# A minibinder on the strand edge and helices of a thioesterase

The binder covers the edge of a β-sheet, the helices beside it and the neighbouring loops on a thioesterase from Pseudomonadota. It is a 90-residue minibinder that lays a strand along that edge and brings two helices in around it.

Target sequence: MGHMNVMYYINFFDQASCHALSACGYKWTEMGDQNMGFADVKHTVEYKGEQKVGSPIVVESCVTRRGRTSLTLKHRMTNAETGELAATMEVITIHFDLAARKPVPLREDTIELIDSLLVENPED

Starting binder: GGKPVFVYLGAAVLFPPEAKDEEDEEKLAELEAELRKEQSESQYLSSLYFQELASKDADEEALQNLRQEMQKVLAKVIKIARKIRKLLNR

Structure prediction before any mutation:
């Protein structure tokens, strides 16, 4: 019972991460063609309020930190009818060469863009 | 705050239920298909919004128009969610 609810939350948060990475200049099709990707190394999930089956939800995301090879993302899931905060996830993800299976630096052409989008210490 | 927050309006219905009988199964499948269509539209609009937000000279009017379109999709998702809940509670 509870495991299936967690799986849905994680799936929505993963989709949100893809969109946030695209906004940072990392589009799925381009990364796949270059055998590059991002590998999540840490998830911190907080379940803030129970949601009934059939609840409409919205996920909002931001970038909170940029490292040499890494990004930290923060996601908020809210109930679209009530505005209730359902869950949050913080993600640490690493730019990664899929063939070599090693971390690599973030692309130089994305640094200024990422830094312009950073949100430090977002409110829950 | 003063800085923008990414907005992903991946509007969805949390954990679609299993139908109780064959008639309800068909109705639920139709609602889920309608939901997937609206979810795809939400993702498309969100991608356009992030693309515009990340552009060198982001157009605030374009961002506002995209937010309005995303709100219309969200309203449809809420209506679908209500139909699903009514089906579950029959």
């Amino acid at each position: 019972m509870g495991h299936m609810n967690v799986m849905y939350y994680i799936n929505f948060f993963d989709q949100a991460s893809c969109h946030a990475l695209s906004a940072c200049g990392y589009k799925w099709t381009e990364m796949g063609d270059q055998n590059m990707g991002f590998a999540d190394v840490k998830h911190t999930v907080e379940y803030k309020g129970e949601q009934k089956v059939g609840s409409p939800i919205v996920v909002e995301s931001c970038v909170t930190r940029r490292g040499r090879t890494s990004l930290t993302l923060k996601h908020r899931m809210t109930n679209a009818e009530t505005g209730e905060l359902a869950a949050t996830m913080e993600v640490i993800t690493i730019h990664f060469d899929l063939a070599a299976r090693k971390p690599v630096p973030l692309r130089e052409d994305t640094i200024e863009l990422i830094d312009s989008l950073l949100v430090e210490n977002p409110e829950d | 705050g003063g800085k923008p927050v990414f907005v992903y309006l991946g509007a969805a219905v949390l954990f679609p239920p299993e139908a109780k009988d064959e008639e309800d199964e068909e109705k639920l499948a139709e609602l889920e298909a309608e939901l997937r269509k609206e979810q795809s539209e939400s993702q498309y609009l969100s991608s356009l919004y992030f693309q515009e937000l990340a552009s060198k000279d982001a157009d605030e009017e374009a961002l506002q128009n995209l937010r309005q379109e995303m709100q219309k999709v969200l309203a449809k998702v809420i209506k679908i969610a209500r139909k699903i809940r009514k089906l579950l509670n029959r």

All structures and binding effects here come from computation, not measurement. Each candidate applies its swaps to the running best, initially the starting design, and is compared with it. Swaps always refer to binder residues.

## The binder's strand and flanking loops

What's the effect of A12Y+P16E+A54I+L74Y on binding to the target? Negative, as predicted. Binder Leu74 packs against target Val58, which the bulkier tyrosine only grazes. Positions 12 and 16 remain marginal, and the new Ile54 reaches target Leu113. Binder Phe6 loses target Ala20 and Ala23, while its backbone hydrogen bond to target Ser61 passes to binder Val7. The lost packing may outweigh the gain.

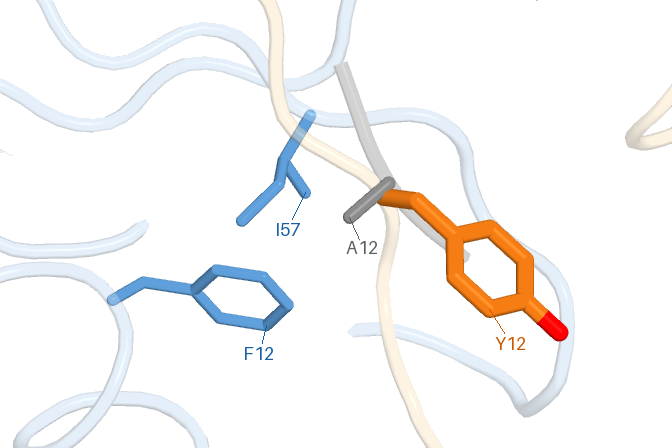
A12Y beside target Phe12 and Ile57, with the old side chain gray, the new one orange and the target's residues blue. These views use one predicted model apiece and draw its polar contacts as dashes; only those that persist from model to model count as bonds in the text.

Is Y8W+A12D+L14K+F50H harmful or helpful? Very harmful, the prediction suggests. Binder Tyr8 rests on target Ala16, His19 and Val59; tryptophan keeps the backbone bond to Val59 but turns toward target Phe12 and Gln15. The binder's His50 finds target Ala23, while its Asp12 and Lys14 make little contact. Placing charges beside aromatic target residues is one plausible cost.

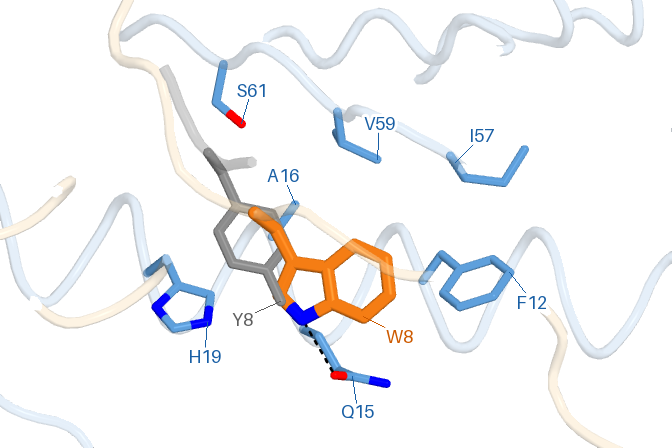
Y8W with target Phe12, Gln15, Ala16, His19 and Val59.

True or false: the P4V+A81L variant binds the target less tightly than the running best does. True, it is predicted to bind much less tightly. No reliable pose emerges. In the running best, binder Pro4 only skims target Leu117 and Val119, and binder Ala81 sits against target Pro56. Leucine may be awkwardly large there, though the two swaps cannot be separated.

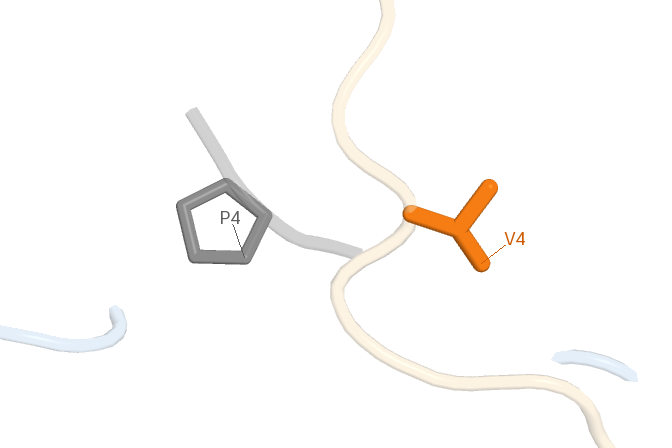
P4V, with the variant laid onto the earlier design's pose and no target residue close enough to be drawn.

Does L14M+F15R+L74N+R82K make this binder a better binder? No, it is expected to be a worse one. The binder's Met14 gains packing on target Met4 and Val53, but its Arg15 lacks phenylalanine's hold on target Met4 and Tyr8. Polar asparagine at 74 loosens from target Val58, and the shorter lysine at 82 loses the salt bridge to target Glu81.

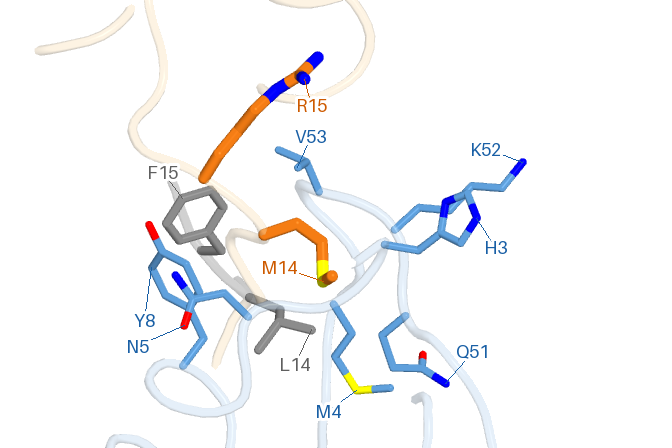
L14M+F15R near target Met4, Tyr8 and Val53, with the old binder laid onto the new pose.

## The binder's helices

What's the effect of L9V+L74Y+R82E+R85E on binding to the target? Negative, and strongly so in the prediction. The variant cannot be placed with confidence. Binder Arg82 and Arg85 both pair with target Glu81, so glutamates would probably turn attraction into repulsion. Binder Leu9 and Leu74, which pack on target Val58, are replaced too.

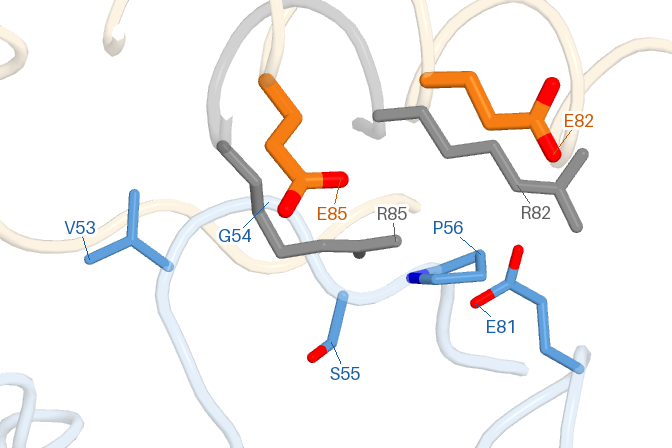
R82E+R85E with target Gly54, Pro56 and Glu81.

Is L9F+A81E harmful or helpful? Markedly harmful, as modelled. The complex has no dependable pose. Binder Leu9 and Ala81 ordinarily lie against target Val58 and Pro56. Both replacements add bulk, and glutamate also brings charge to a nonpolar contact, so a poor fit is a reasonable guess.

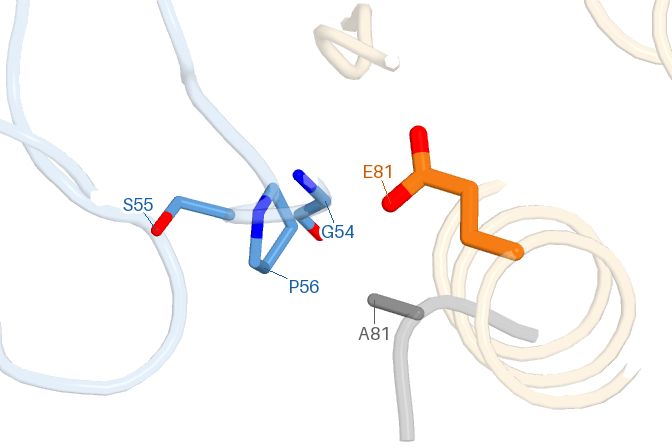
A81E with target Gly54, Ser55 and Pro56.

True or false: the Q43L+F50M variant binds the target less tightly than the running best does. False; it is predicted to bind more tightly. Leucine at 43 packs on target His19 as glutamine does, but with a wholly nonpolar side chain. Methionine at 50 reaches target Leu117, where phenylalanine has no steady contact. Binder Leu14 also gains target Phe12.

These hydrophobic gains seem to outweigh the loss of binder Phe6's packing on target Leu117, and of the backbone bonds from binder Phe6 and Tyr8 to target Ser61 and Val59. Both swaps carry forward in the new running best.

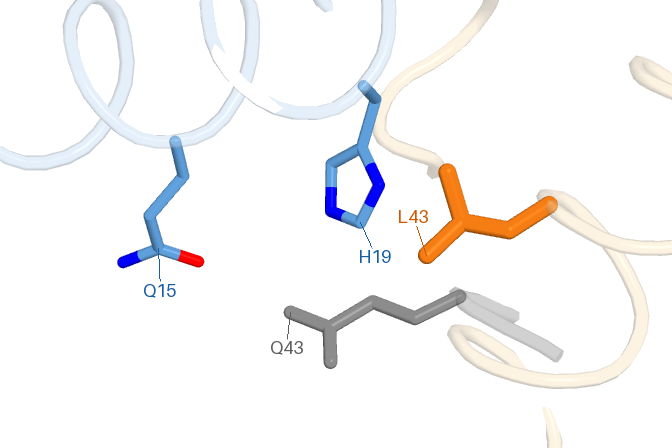
Q43L with target Gln15 and His19.

## The strand and the target's glycine turn

Does Y8D+A12K make this binder a better binder? No, a worse one, by the prediction. Binder Tyr8 now packs on target Glu60, and aspartate gives that up, perhaps repelled by the like charge. Lysine at 12 keeps alanine's packing on target Phe12 and Ile57 and its backbone bond to Ile57, and adds a hydrogen bond to target Gln15. That points tentatively to position 8 as the cost.

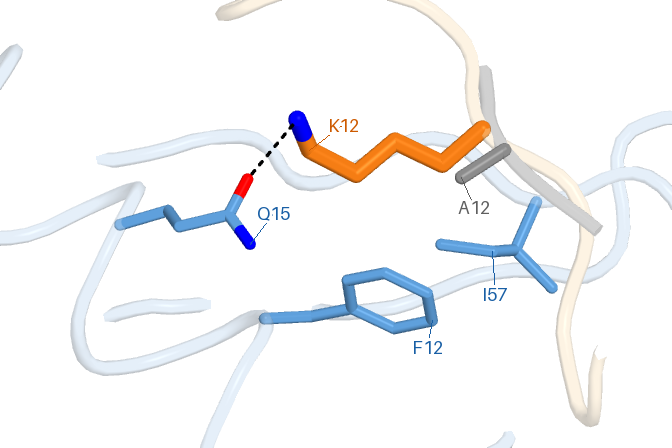
A12K with target Phe12, Gln15 and Ile57.

What's the effect of G1R+A11G+F15H+R85Y on binding to the target? Negative, by a large computed margin. No trustworthy pose is found. The swaps remove binder Phe15, which covers target Asn5, Tyr8, Tyr9, Lys52 and Val53, and binder Arg85, which bonds to target Gly54 and Glu81. Binder positions 1 and 11 have little contact to lose, although glycine could weaken the strand.

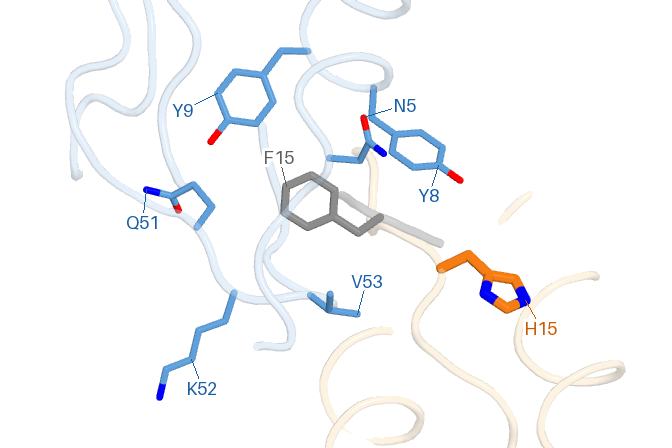
F15H with target Asn5, Tyr8, Tyr9, Lys52 and Val53.

Is P16M+M50F+A81G+R85E harmful or helpful? Very harmful, going by the model. Glutamate at 85 finds a salt bridge with target Lys52 but gives up arginine's bonds to target Glu81 and the Gly54 backbone. Glycine at 81 loses target Pro56, and phenylalanine at 50 trades target Leu117 for His19 and Ala23. Binder positions 15 and 16 both stop packing on target Tyr8.

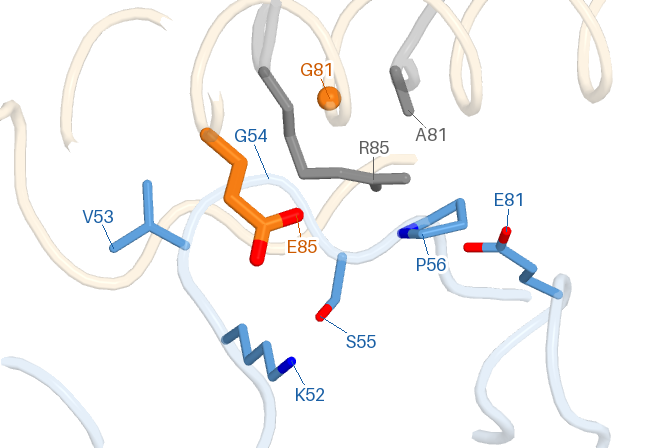
A81G+R85E with target Lys52, Gly54, Pro56 and Glu81.

True or false: the Y8F+L9M+L14R+R85Y variant binds the target less tightly than the running best does. True, predicted binding is far weaker. The pose shifts, and the strand's backbone bonds find new partners. Binder Leu14 nestles among target Tyr9, Phe12, Gln51 and Ile57, whereas arginine lies on target Val53, probably too polar for that pocket.

The binder's Phe8 settles on target Phe12, Gln15 and Val59, but its Met9 makes only glancing contact. Tyrosine at 85 keeps neither of arginine's bonds to target Gly54 and Glu81.

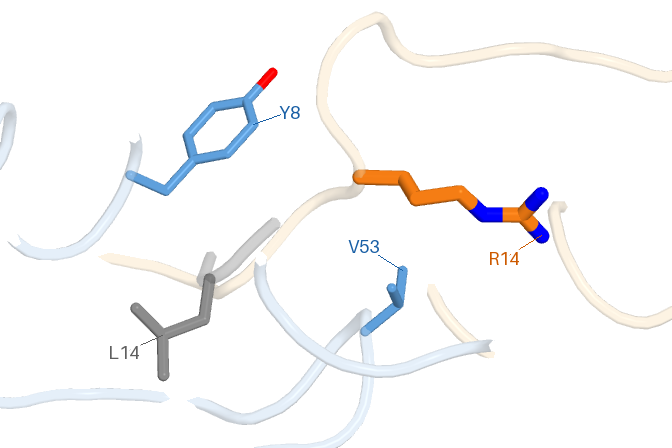
L14R with target Tyr8 and Val53, the old binder laid onto the new pose.

## The loop after the strand and the second helix

Does F15L+P16I+I78L+R85Y make this binder a better binder? No, the prediction makes it a much worse one. Its placement is too uncertain to read contacts from. Binder Phe15 and Pro16, which rest on target Tyr8, are replaced, as is binder Ile78, which lies against target Pro56, Ala80 and Glu81. Tyrosine at 85 again removes a positive charge, a likely contributor.

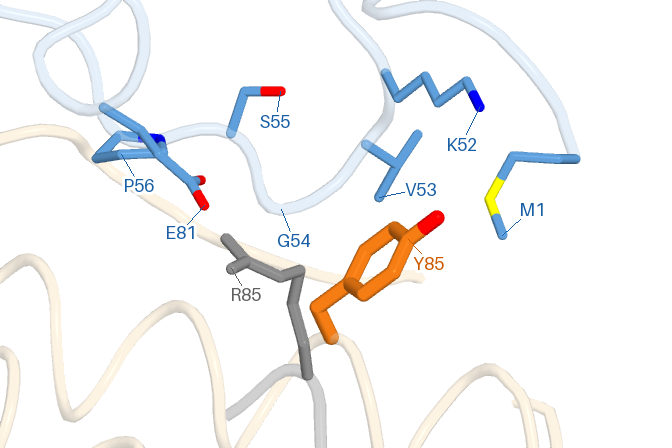
R85Y with target Gly54, Pro56 and Glu81.

What's the effect of F15Y+L74D on binding to the target? Negative, heavily so as computed. Tyrosine adds only a hydroxyl, yet it trades phenylalanine's broad contact for a light brush with target Met4. Aspartate at 74 loses leucine's packing on target Ala80. Binder Leu14 also loses target Gln51 and its backbone bond to target Ser55, suggesting that the disturbance spreads.

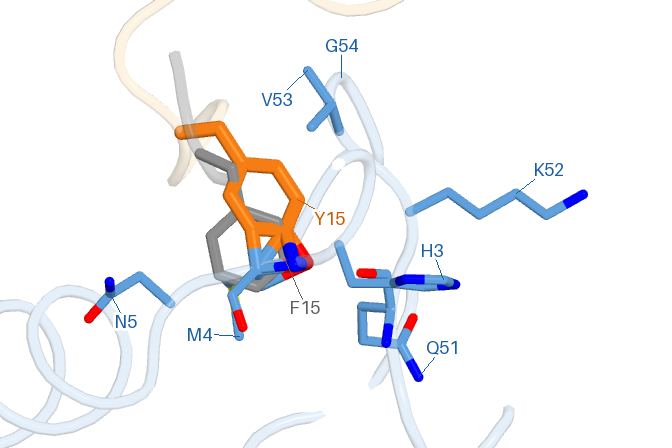
F15Y with target Met4, Asn5, Lys52 and Val53.

Is A11V+P16A+M50V+I78V harmful or helpful? Helpful, according to the prediction. Valine at 11 packs on target Val58, which alanine only skirts, and binder Leu9 joins it there. Valine also suits a β-strand. The smaller valines at 50 and 78 keep their partners: target Leu117 for the first, and target Pro56, Ala80 and Glu81 for the second.

Binder position 16 releases target Tyr8, and binder Phe15 loosens from target Val53. Better packing around target Val58 may explain the gain, but no swap is tested alone. All four enter the running best.

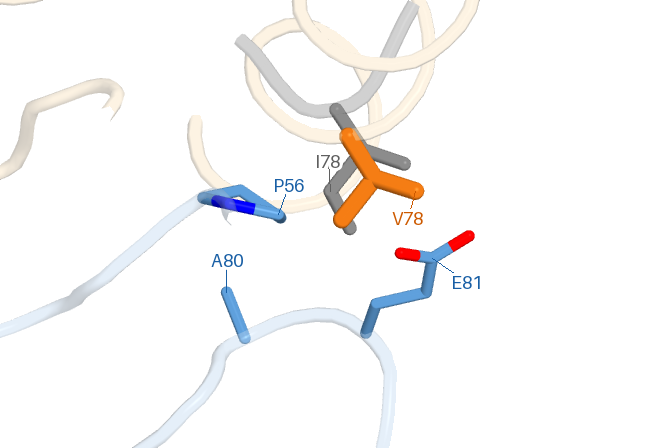
I78V with target Pro56, Ala80 and Glu81.

## The two ends of the binder's strand

True or false: the V5T+A12V+L14I+V78D variant binds the target less tightly than the running best does. True, it is expected to bind much less tightly. The model offers no convincing pose. Polar residues replace binder Val5, on target Val119, and binder Val78, on target Pro56 and Ala80. Branching next to the backbone at 12 and 14 might also crowd the fit against target Phe12 and Ile57.

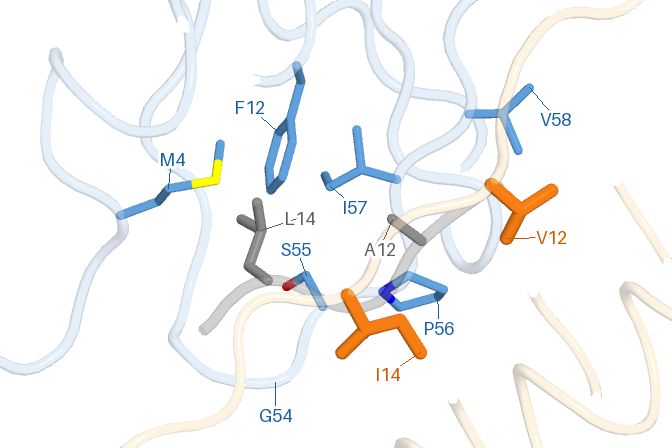
A12V+L14I with target Met4, Phe12, Ser55 and Ile57.

Does L14E+F15G+A54V+V78A make this binder a better binder? No, a far worse one in the model. Glutamate at 14 leaves leucine's largely nonpolar pocket and loses the backbone bonds to target Gly54 and Ser55, plausibly the main cost. Glycine at 15 drops an already light contact. Alanine at 78 keeps only target Pro56, and binder Arg82 loses its salt bridge. New packing of binder Val54 on target Leu113 does not compensate.

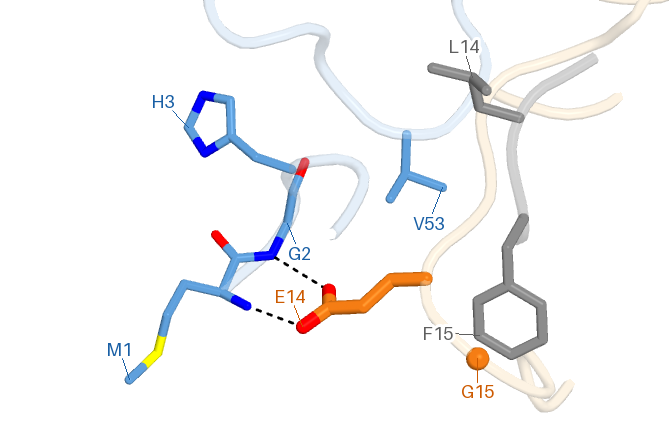
L14E+F15G near target Met1, Gly2, His3 and Val53, with the old binder laid onto the new pose.

What's the effect of L14F+F15M+P17I+R82D on binding to the target? Negative, the prediction says. Phenylalanine at 14 keeps the backbone bonds and target Met4, Tyr8 and Phe12, but exchanges target Tyr9, Gln51 and Ile57 for Lys52 and Val53. The binder's Ile17 gains target Val53, while its Met15 has no steady partner. Aspartate at 82 forfeits the salt bridge to target Glu81, which probably contributes.

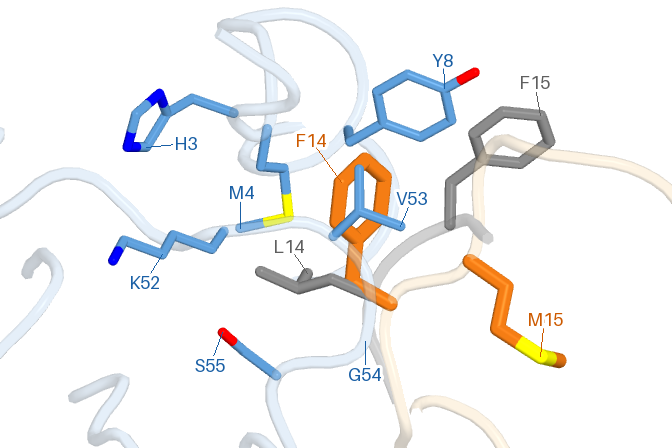
L14F+F15M with target Met4, Tyr8, Lys52 and Val53.

Is F6V+L74M+V77A+A81L harmful or helpful? Strongly harmful, as computed. Valine at 6 trades packing on target Ser61 for a backbone bond to it and contact with target His19 and Ala20. Methionine at 74 keeps target Val58 and adds Ala80, while alanine at 77 drops a faint contact. Leucine at 81 keeps target Pro56 and reaches Gly54, where binder Arg85 stops packing. With so much gained, the contacts do not explain the large drop.

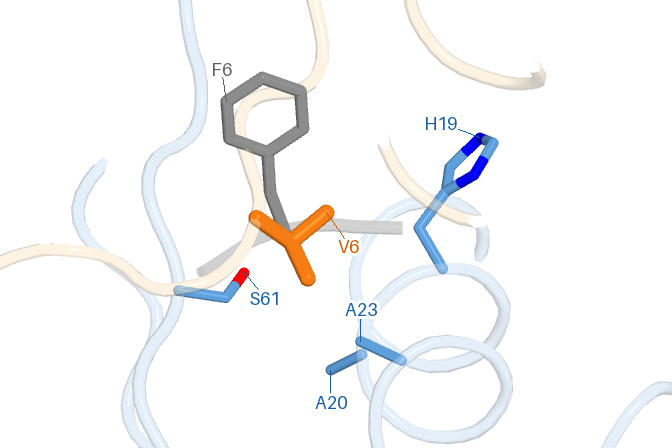
F6V with target His19, Ala20, Ala23 and Ser61, the old binder laid onto the new pose.

## The whole interface

The best design overall carries A11V+P16A+Q43L+F50V+I78V. It is predicted to bind far better than the start, with a confidently modelled interface.

Final binder: GGKPVFVYLGVAVLFAPEAKDEEDEEKLAELEAELRKEQSESLYLSSLYVQELASKDADEEALQNLRQEMQKVLAKVVKIARKIRKLLNR

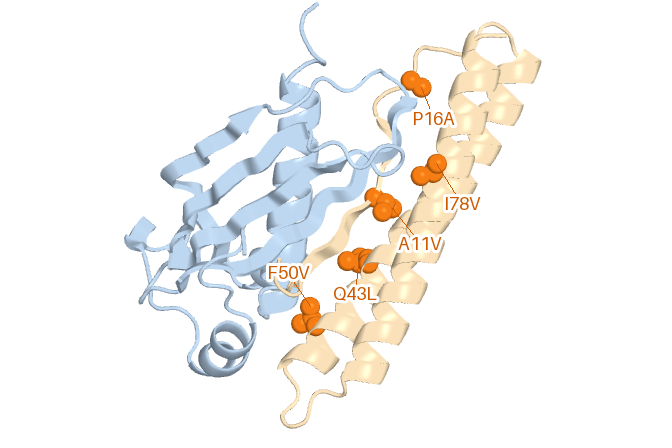
The final complex, with the target pale blue, the binder pale orange and the side chains that differ from the start as orange spheres.

Because swaps come in groups, preferences at single positions are inferences. The predictions favor a binder strand that pairs its backbone with the target's edge from Gly54 to Ser61. Along it, binder Val7 covers target Ala20, Ala23 and Leu117, and binder Tyr8 covers target Ala16 and His19. Binder Leu9 and Val11 meet target Val58, and a small alanine at 12 lies against target Phe12 and Ile57. Leucine at 14 fills the pocket lined by target Met4, Tyr8, Tyr9 and Phe12. Phenylalanine remains the preferred neighbour at 15, despite its light final contact.

On the binder's helices, the predictions favor modest hydrophobic side chains: Leu43 on target His19, Val50 on target Leu117, Leu74 on target Val58, and Val78 and Ala81 on target Pro56. They also favor arginines at 82 and 85 facing target Glu81, with Arg85 bonding to the backbone of target Gly54.

They disfavor candidates that put charges at binder positions 8, 12, 14, 74 or 78, change the small alanine at 81, or replace either arginine.